Swaps in a minibinder against an (S)-ureidoglycine aminohydrolase cupin domain-containing protein

The starting design is a 94-residue helical minibinder, modelled against an (S)-ureidoglycine aminohydrolase cupin domain-containing protein. Every structure and every effect on binding described here is a computational prediction, not a measurement.

Target sequence: MSAISVAGQGPTQSERTVDFPRPDRLVKGNPERHTCSLYEHPNMDCGIWQCEVGAWNIVFAPNKQEFFTVIEGHVRIHHKHSNIMIEVGPGEAGIIPPGFEGTFEVVEAVKKYYVNVAV

Starting binder: GLSPEEAIFRFLAALRAEILEAERRNGVNAAFEVISRANKRFWEFFEKNGLAKSLYEYFLDLLRAFYQELKDRLSPRKRRVFQRILEDGNVDLQ

Structure prediction before any mutation:
Amino acid sequence: MSAISVAGQGPTQSERTVDFPRPDRLVKGNPERHTCSLYEHPNMDCGIWQCEVGAWNIVFAPNKQEFFTVIEGHVRIHHKHSNIMIEVGPGEAGIIPPGFEGTFEVVEAVKKYYVNVAV
Amino acid sequence: GLSPEEAIFRFLAALRAEILEAERRNGVNAAFEVISRANKRFWEFFEKNGLAKSLYEYFLDLLRAFYQELKDRLSPRKRRVFQRILEDGNVDLQ
């Protein structure tokens, strides 16, 4: 990367990718996920992520974590083995720690900035 | 009617052919675009046909094979997304 990147200006169509949750992990809906990558490094990637209403199970690798901040919409992150649930709305941030097991729920169509770090 | 395995194999054969034709006509990025939506297409096929989720492994094996074939020709961004499609943040497929 040869220049300082600017977040928040929105992706071009040619740089945005679309995907969907794994069918065997799907809990609710079948939400379309959009990713605009802003930075790629072997140990770190970040960008802008948008997702329709829905929910799917997640399992983070023991060397992976994610920081994110919600710009629009609302998410709930449910722990697999407890009643703990974290809500994150606009202007708030969350961290998904290494080895986390649970459910990522999009309650209201979301736009977030994210940073994944794998060490 | 077709058995669940026969129905899956027909779906996967058609999907494989579509990915290969996209690559042949329009290159690796076109193949990736078909792959990036494959989870939804497979889920819709499953829902319509009432198939058991245990059969998902046949679909994953197809996508893993394409990942190995295409990974070095995809941009780092698309490679990362493909890994996510396969693992949802669980495993590094490097």

The binder sits mainly on the target stretch from T17 to L26. From binder helix 2, S36 and N39 hydrogen bond to the target backbone, R37 and K40 lie against target F20, and W43 covers target P23 and L26. Helix 3 adds Y56 beside target R22, P23 and D24. Helix 4 brings charge: its R80 pairs with target E40 and D45, and its E87 with target R22. In the loop that follows, binder N90 meets target V59.

Does R37→Q cost us anything in binding to the target?

Result: Yes, a great deal of predicted binding is lost. In helix 2, binder R37 rests on target V18 and F20 and forms a salt bridge with target E32. Glutamine is shorter and uncharged, so losing that bridge may be what hurts in this design. The candidate cannot be placed reliably on the target, which leaves its contacts unknown. The starting design remains the running best.

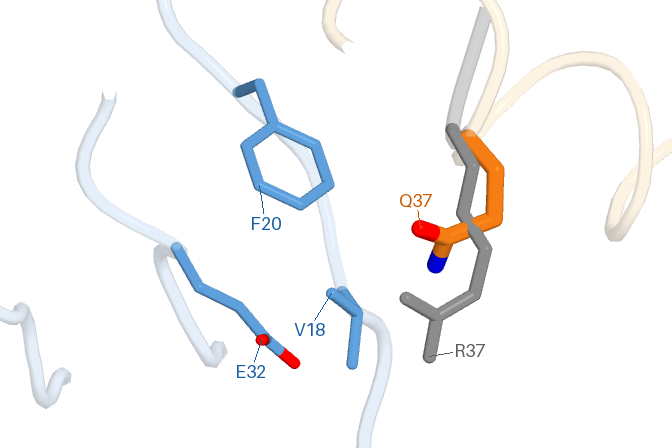
R37→Q, laid onto the earlier design's pose near target V18, F20 and E32, with the old side chain gray, the new one orange and target residues blue. Each close-up shows one of several predicted models, with close polar atoms joined by dashes; a bond that most other predictions lack is treated as absent in the text.

If A30→G + F59→Y went into the binder, would the complex be more or less stable?

Result: More stable, by prediction. Binder position 30, in helix 2, has no lasting target contact before or after. In helix 3, F59 has none either, but Y59 settles against target P23, and aromatic rings generally stack well on proline. Elsewhere, binder R84 gains a salt bridge with target D45. The tyrosine offers the more visible explanation, but neither swap is tested alone. Both are carried forward.

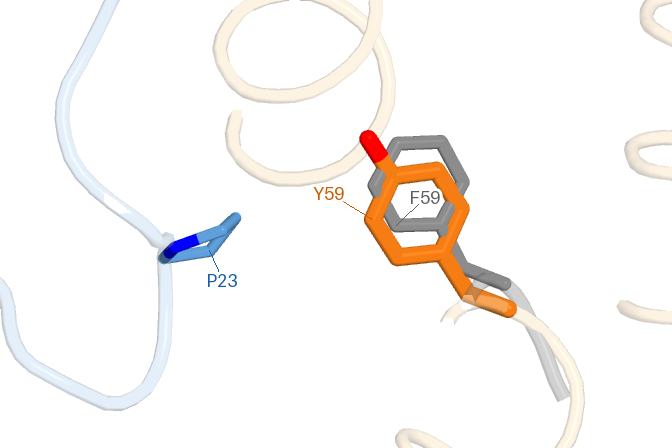
F59→Y beside target P23.

Would R77→A disrupt binding to the target?

Result: No, it is predicted to enhance binding. In helix 4, binder R77 forms a salt bridge with target E15 and lies against target S37 and E40. Alanine keeps only the E40 contact, so the contacts do not explain the gain. Possibly a small, helix-favoring residue costs less to hold in place than a flexible arginine. The swap joins the running best.

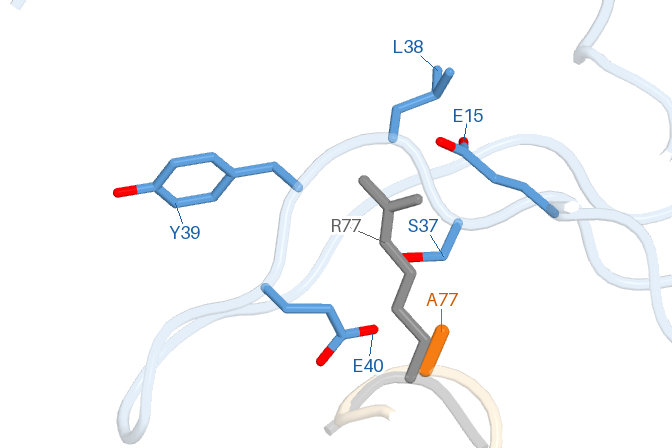
R77→A with target E15, S37, L38, Y39 and E40.

Does K40→H + R84→P weaken the interaction between the binder and the target?

Result: Yes, the predicted interaction weakens greatly. Binder K40 lies against target F20, while binder R84 hydrogen bonds to target T35 and pairs with target D45. After the swaps, no dependable bound arrangement emerges. Proline cannot make arginine's polar contacts and may distort helix 4, but the shorter histidine in helix 2 could share the blame. Neither is kept.

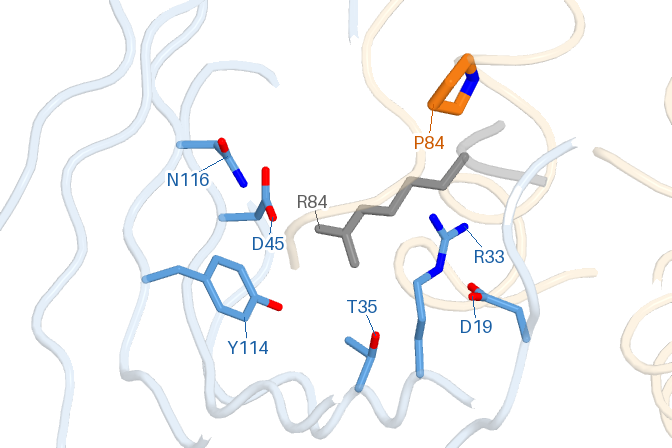
R84→P, laid onto the earlier design's pose, with target D19, R33, T35, D45, Y114 and N116.

Would one anticipate the R37→Q + L60→I candidate to bind less well than the running best?

Result: No, comparable binding is predicted. Binder Q37 only grazes target V18 and F20, while I60 in helix 3 rests on target R22 as leucine does. Binder Y56 gains a hydrogen bond to that arginine, and binder S36 loses its bond to the target V18 backbone. In this running best, R37 touches target F20 without the E32 salt bridge, which may be why glutamine is tolerated here and not in the starting design. Compensation by I60 is also possible. The running best stands.

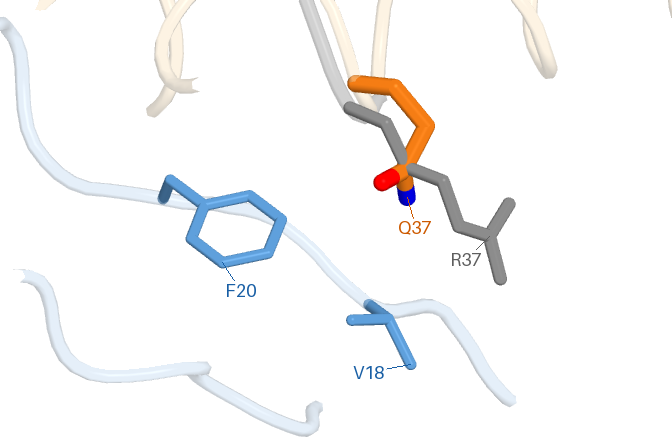
R37→Q beside target V18 and F20.

Does L86→F + N90→S cost us anything in binding?

Result: No cost; predicted binding holds. Binder L86 in helix 4 and N90 in the following loop use their backbones to hydrogen bond with target R22 and K64, respectively. Both bonds disappear, leaving F86 just brushing target R22 and S90 just brushing target V59. Those bonds therefore seem dispensable, but the swaps bring no gain and are set aside.

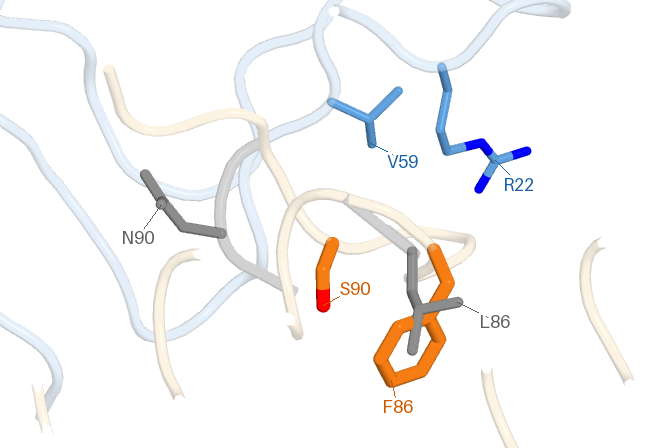
L86→F + N90→S near target R22 and V59, with the old binder laid onto the new pose.

If F42→H went into the binder, would the complex be more or less stable?

Result: About equally stable, as modelled. In helix 2, binder F42 lies against target P23, and histidine's smaller, more polar ring does the same. Binder V81 loses contact with target T35 at no evident cost. The position does not appear to need a strongly hydrophobic ring. The running best is unchanged.

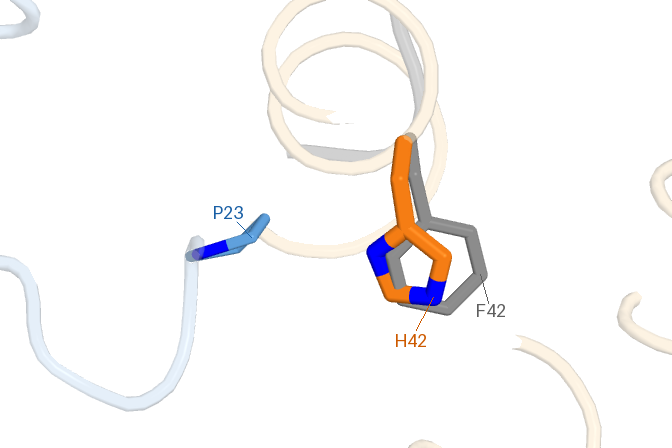
F42→H beside target P23.

Would N90→E disrupt binding to the target?

Result: No, computed binding looks undisturbed. The backbone hydrogen bond from binder N90 to target K64 is lost, and glutamate finds no stable partner despite its added charge. This again suggests that the bond contributes little. The swap is not adopted.

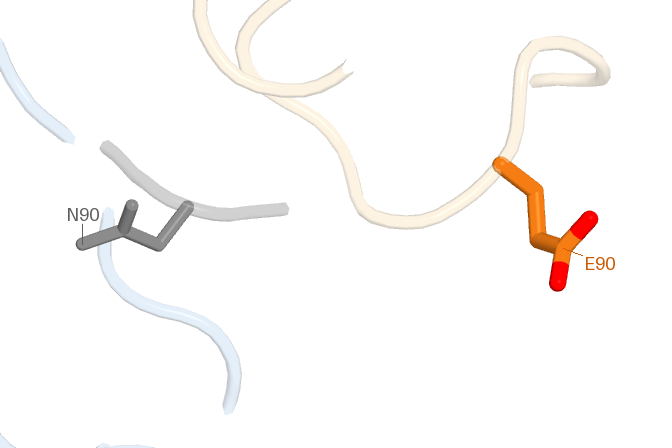
N90→E, with the old binder laid onto the new pose and no target residue near enough to draw.

Does K53→R + I85→M weaken the interaction with the target?

Result: No, the predicted interaction is essentially unaffected. In helix 3, binder K53 hardly reaches target D24, whereas the longer arginine hydrogen bonds to its backbone. In helix 4, M85 takes over I85's contact with target D19. An exposed hydrogen bond competes with water, which may be why the new one brings no net gain. Neither swap is carried forward.

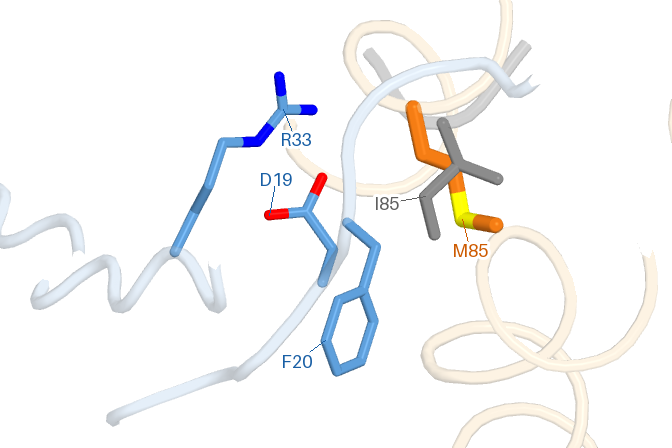
I85→M with target D19, F20 and R33.

Would one anticipate the F42→A candidate to bind less well than the running best?

Result: No, better binding is expected. Binder F42 presses against target P23, while alanine only skims it. Since histidine keeps the contact and changes little, removing the ring altogether may give helix 2 room to settle around the proline, though the contacts alone do not establish this. The swap enters the running best.

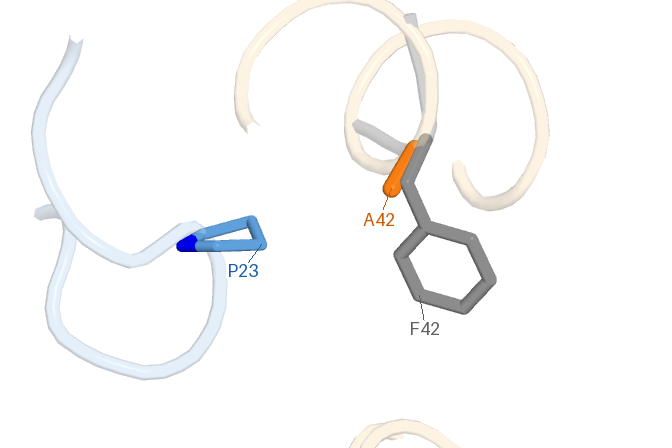
F42→A beside target P23.

Does N90→M cost us anything in binding to the target?

Result: No, binding is predicted to hold. In the current running best, binder N90 lies against target V59 and shares a backbone-to-backbone hydrogen bond with it. Methionine loses the bond but keeps the contact, a reasonable fit for a nonpolar side chain beside valine. With nothing gained, N90 stays.

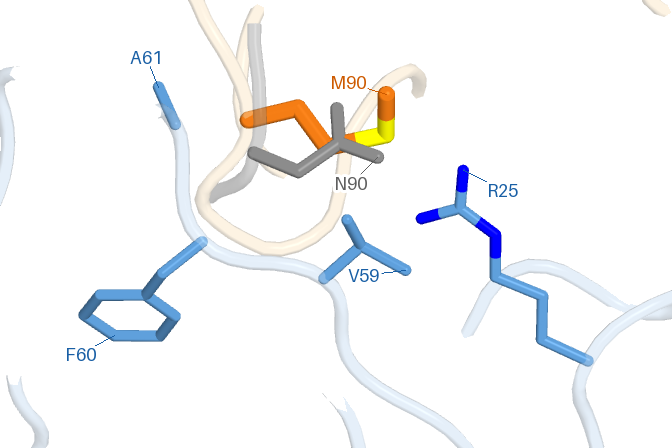
N90→M with target R25, V59, F60 and A61.

If R80→E + D88→E went into the binder, would the complex be more or less stable?

Result: Far less stable, by prediction. Binder R80 forms salt bridges with target E40 and D45 and hydrogen bonds to the target H41 backbone, although it also sits near the positive target K64. E80 keeps none of these contacts, and binder R84 loses its own bridge to D45. In the loop, binder D88's faint contacts with target R22 and R25 vanish too. Putting a negative charge opposite two acidic residues is the likelier cause, but the swaps are not separated. Both are dropped.

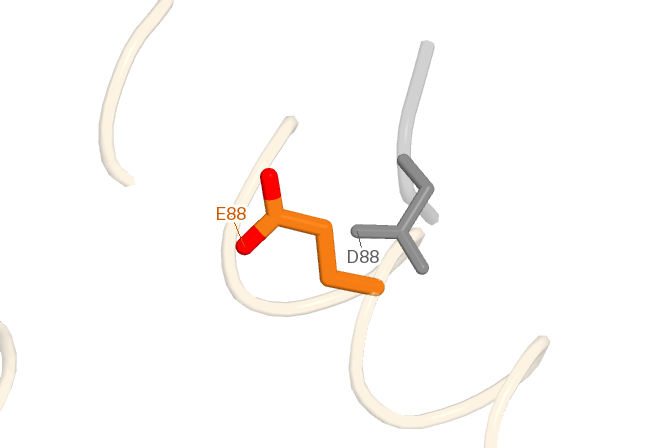
D88→E, with the old binder laid onto the new pose and no target residue near enough to draw.

Would A7→K + Y59→H disrupt binding to the target?

Result: No, modelled binding looks undisturbed. Binder position 7, in helix 1, has no consistent target contact with either side chain. In helix 3, H59 gives up the contact that Y59 makes with target P23. That cautions against crediting the earlier gain from A30→G + F59→Y to this contact alone. The running best keeps A7 and Y59.

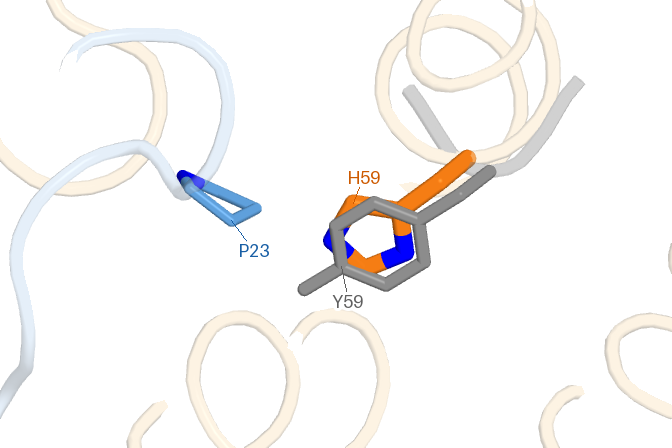
Y59→H beside target P23.

Does V91→N weaken the interaction between the binder and the target?

Result: No, the computed interaction is much the same. Binder V91, in the loop, has no regular target partner, and asparagine only grazes target A61. Binder D88 gains a salt bridge with target R22, but a charge pair from a possibly mobile loop may be worth little. The swap is left out.

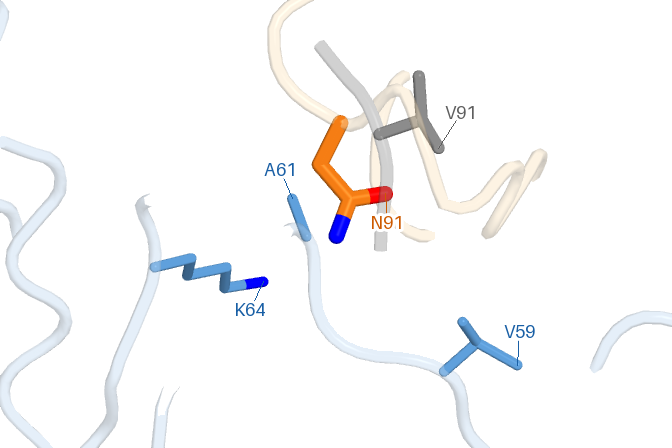
V91→N with target V59, A61 and K64.

Would one anticipate the D88→Y + N90→V candidate to bind less well than the running best?

Result: No, similar binding is expected. Binder position 88 trades light contact with target R22 and R25 for equally light contact with target V59. Binder V90 still rests on that valine but lacks N90's backbone hydrogen bond. The loop seems to accept more hydrophobic residues without benefiting from them, and the running best stands.

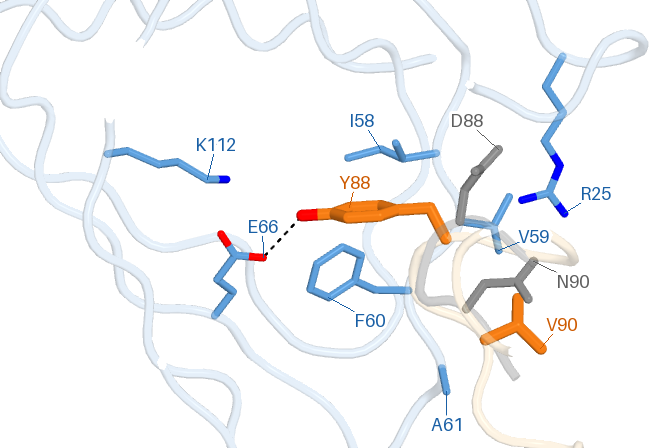
D88→Y + N90→V with target R25, I58, V59, F60, A61, E66 and K112.

Does L60→K cost us anything in binding to the target?

Result: Yes, predicted binding falls. In helix 3, binder L60 lies against target R22. Lysine keeps that contact and adds a salt bridge with target D24, but it also puts a positive charge beside the arginine. Repulsion plausibly outweighs the new bridge, which fits the tolerance of uncharged isoleucine in an earlier candidate. L60 stays.

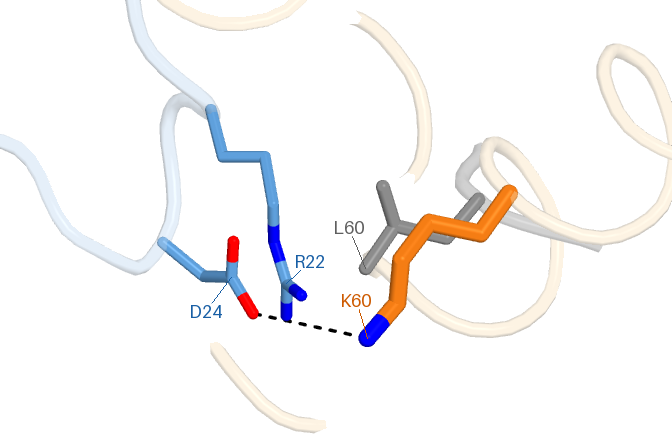
L60→K with target R22 and D24.

The best design overall carries A30→G + F42→A + F59→Y + R77→A. It is predicted to bind far better than the starting design, and its interface is modelled with confidence.

Final binder: GLSPEEAIFRFLAALRAEILEAERRNGVNGAFEVISRANKRAWEFFEKNGLAKSLYEYYLDLLRAFYQELKDRLSPAKRRVFQRILEDGNVDLQ

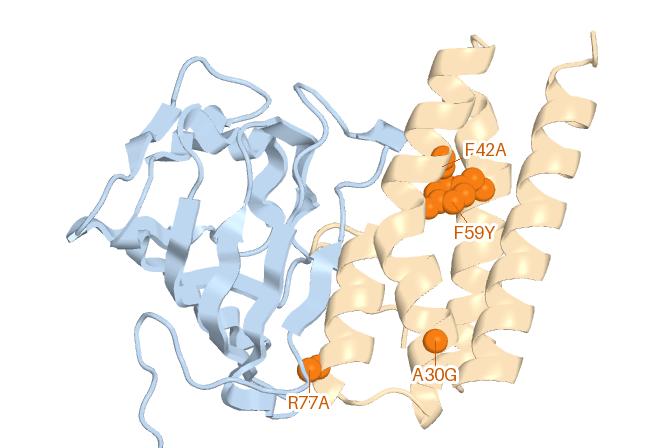
The whole final complex, with the target pale blue, the binder pale orange and side chains that differ from the start as orange spheres.

The predictions favor a binder that holds two regions of this target. Along target T17 to L26, small polar side chains at binder S36 and N39 bond to the backbone, aromatic W43, Y56 and Y59 gather around target P23, and long, basic R37 and K40 cover target F20, with R37 also reaching target E32. Of these, S36, N39, W43 and Y56 are never swapped, so their roles rest on modelled contacts alone. At the acidic patch of target E40 and D45, the predictions favor arginines at binder positions 80 and 84.

They also favor alanine at binder positions 42 and 77 and an uncharged, hydrophobic residue at 60, while loop positions 88, 90 and 91 accept varied side chains with little reward. They argue against a positive charge at binder 60, beside target R22, and against removing binder R37 where it pairs with target E32. On the evidence of paired swaps, an acid at binder 80 and a proline at 84 in helix 4 are also best avoided.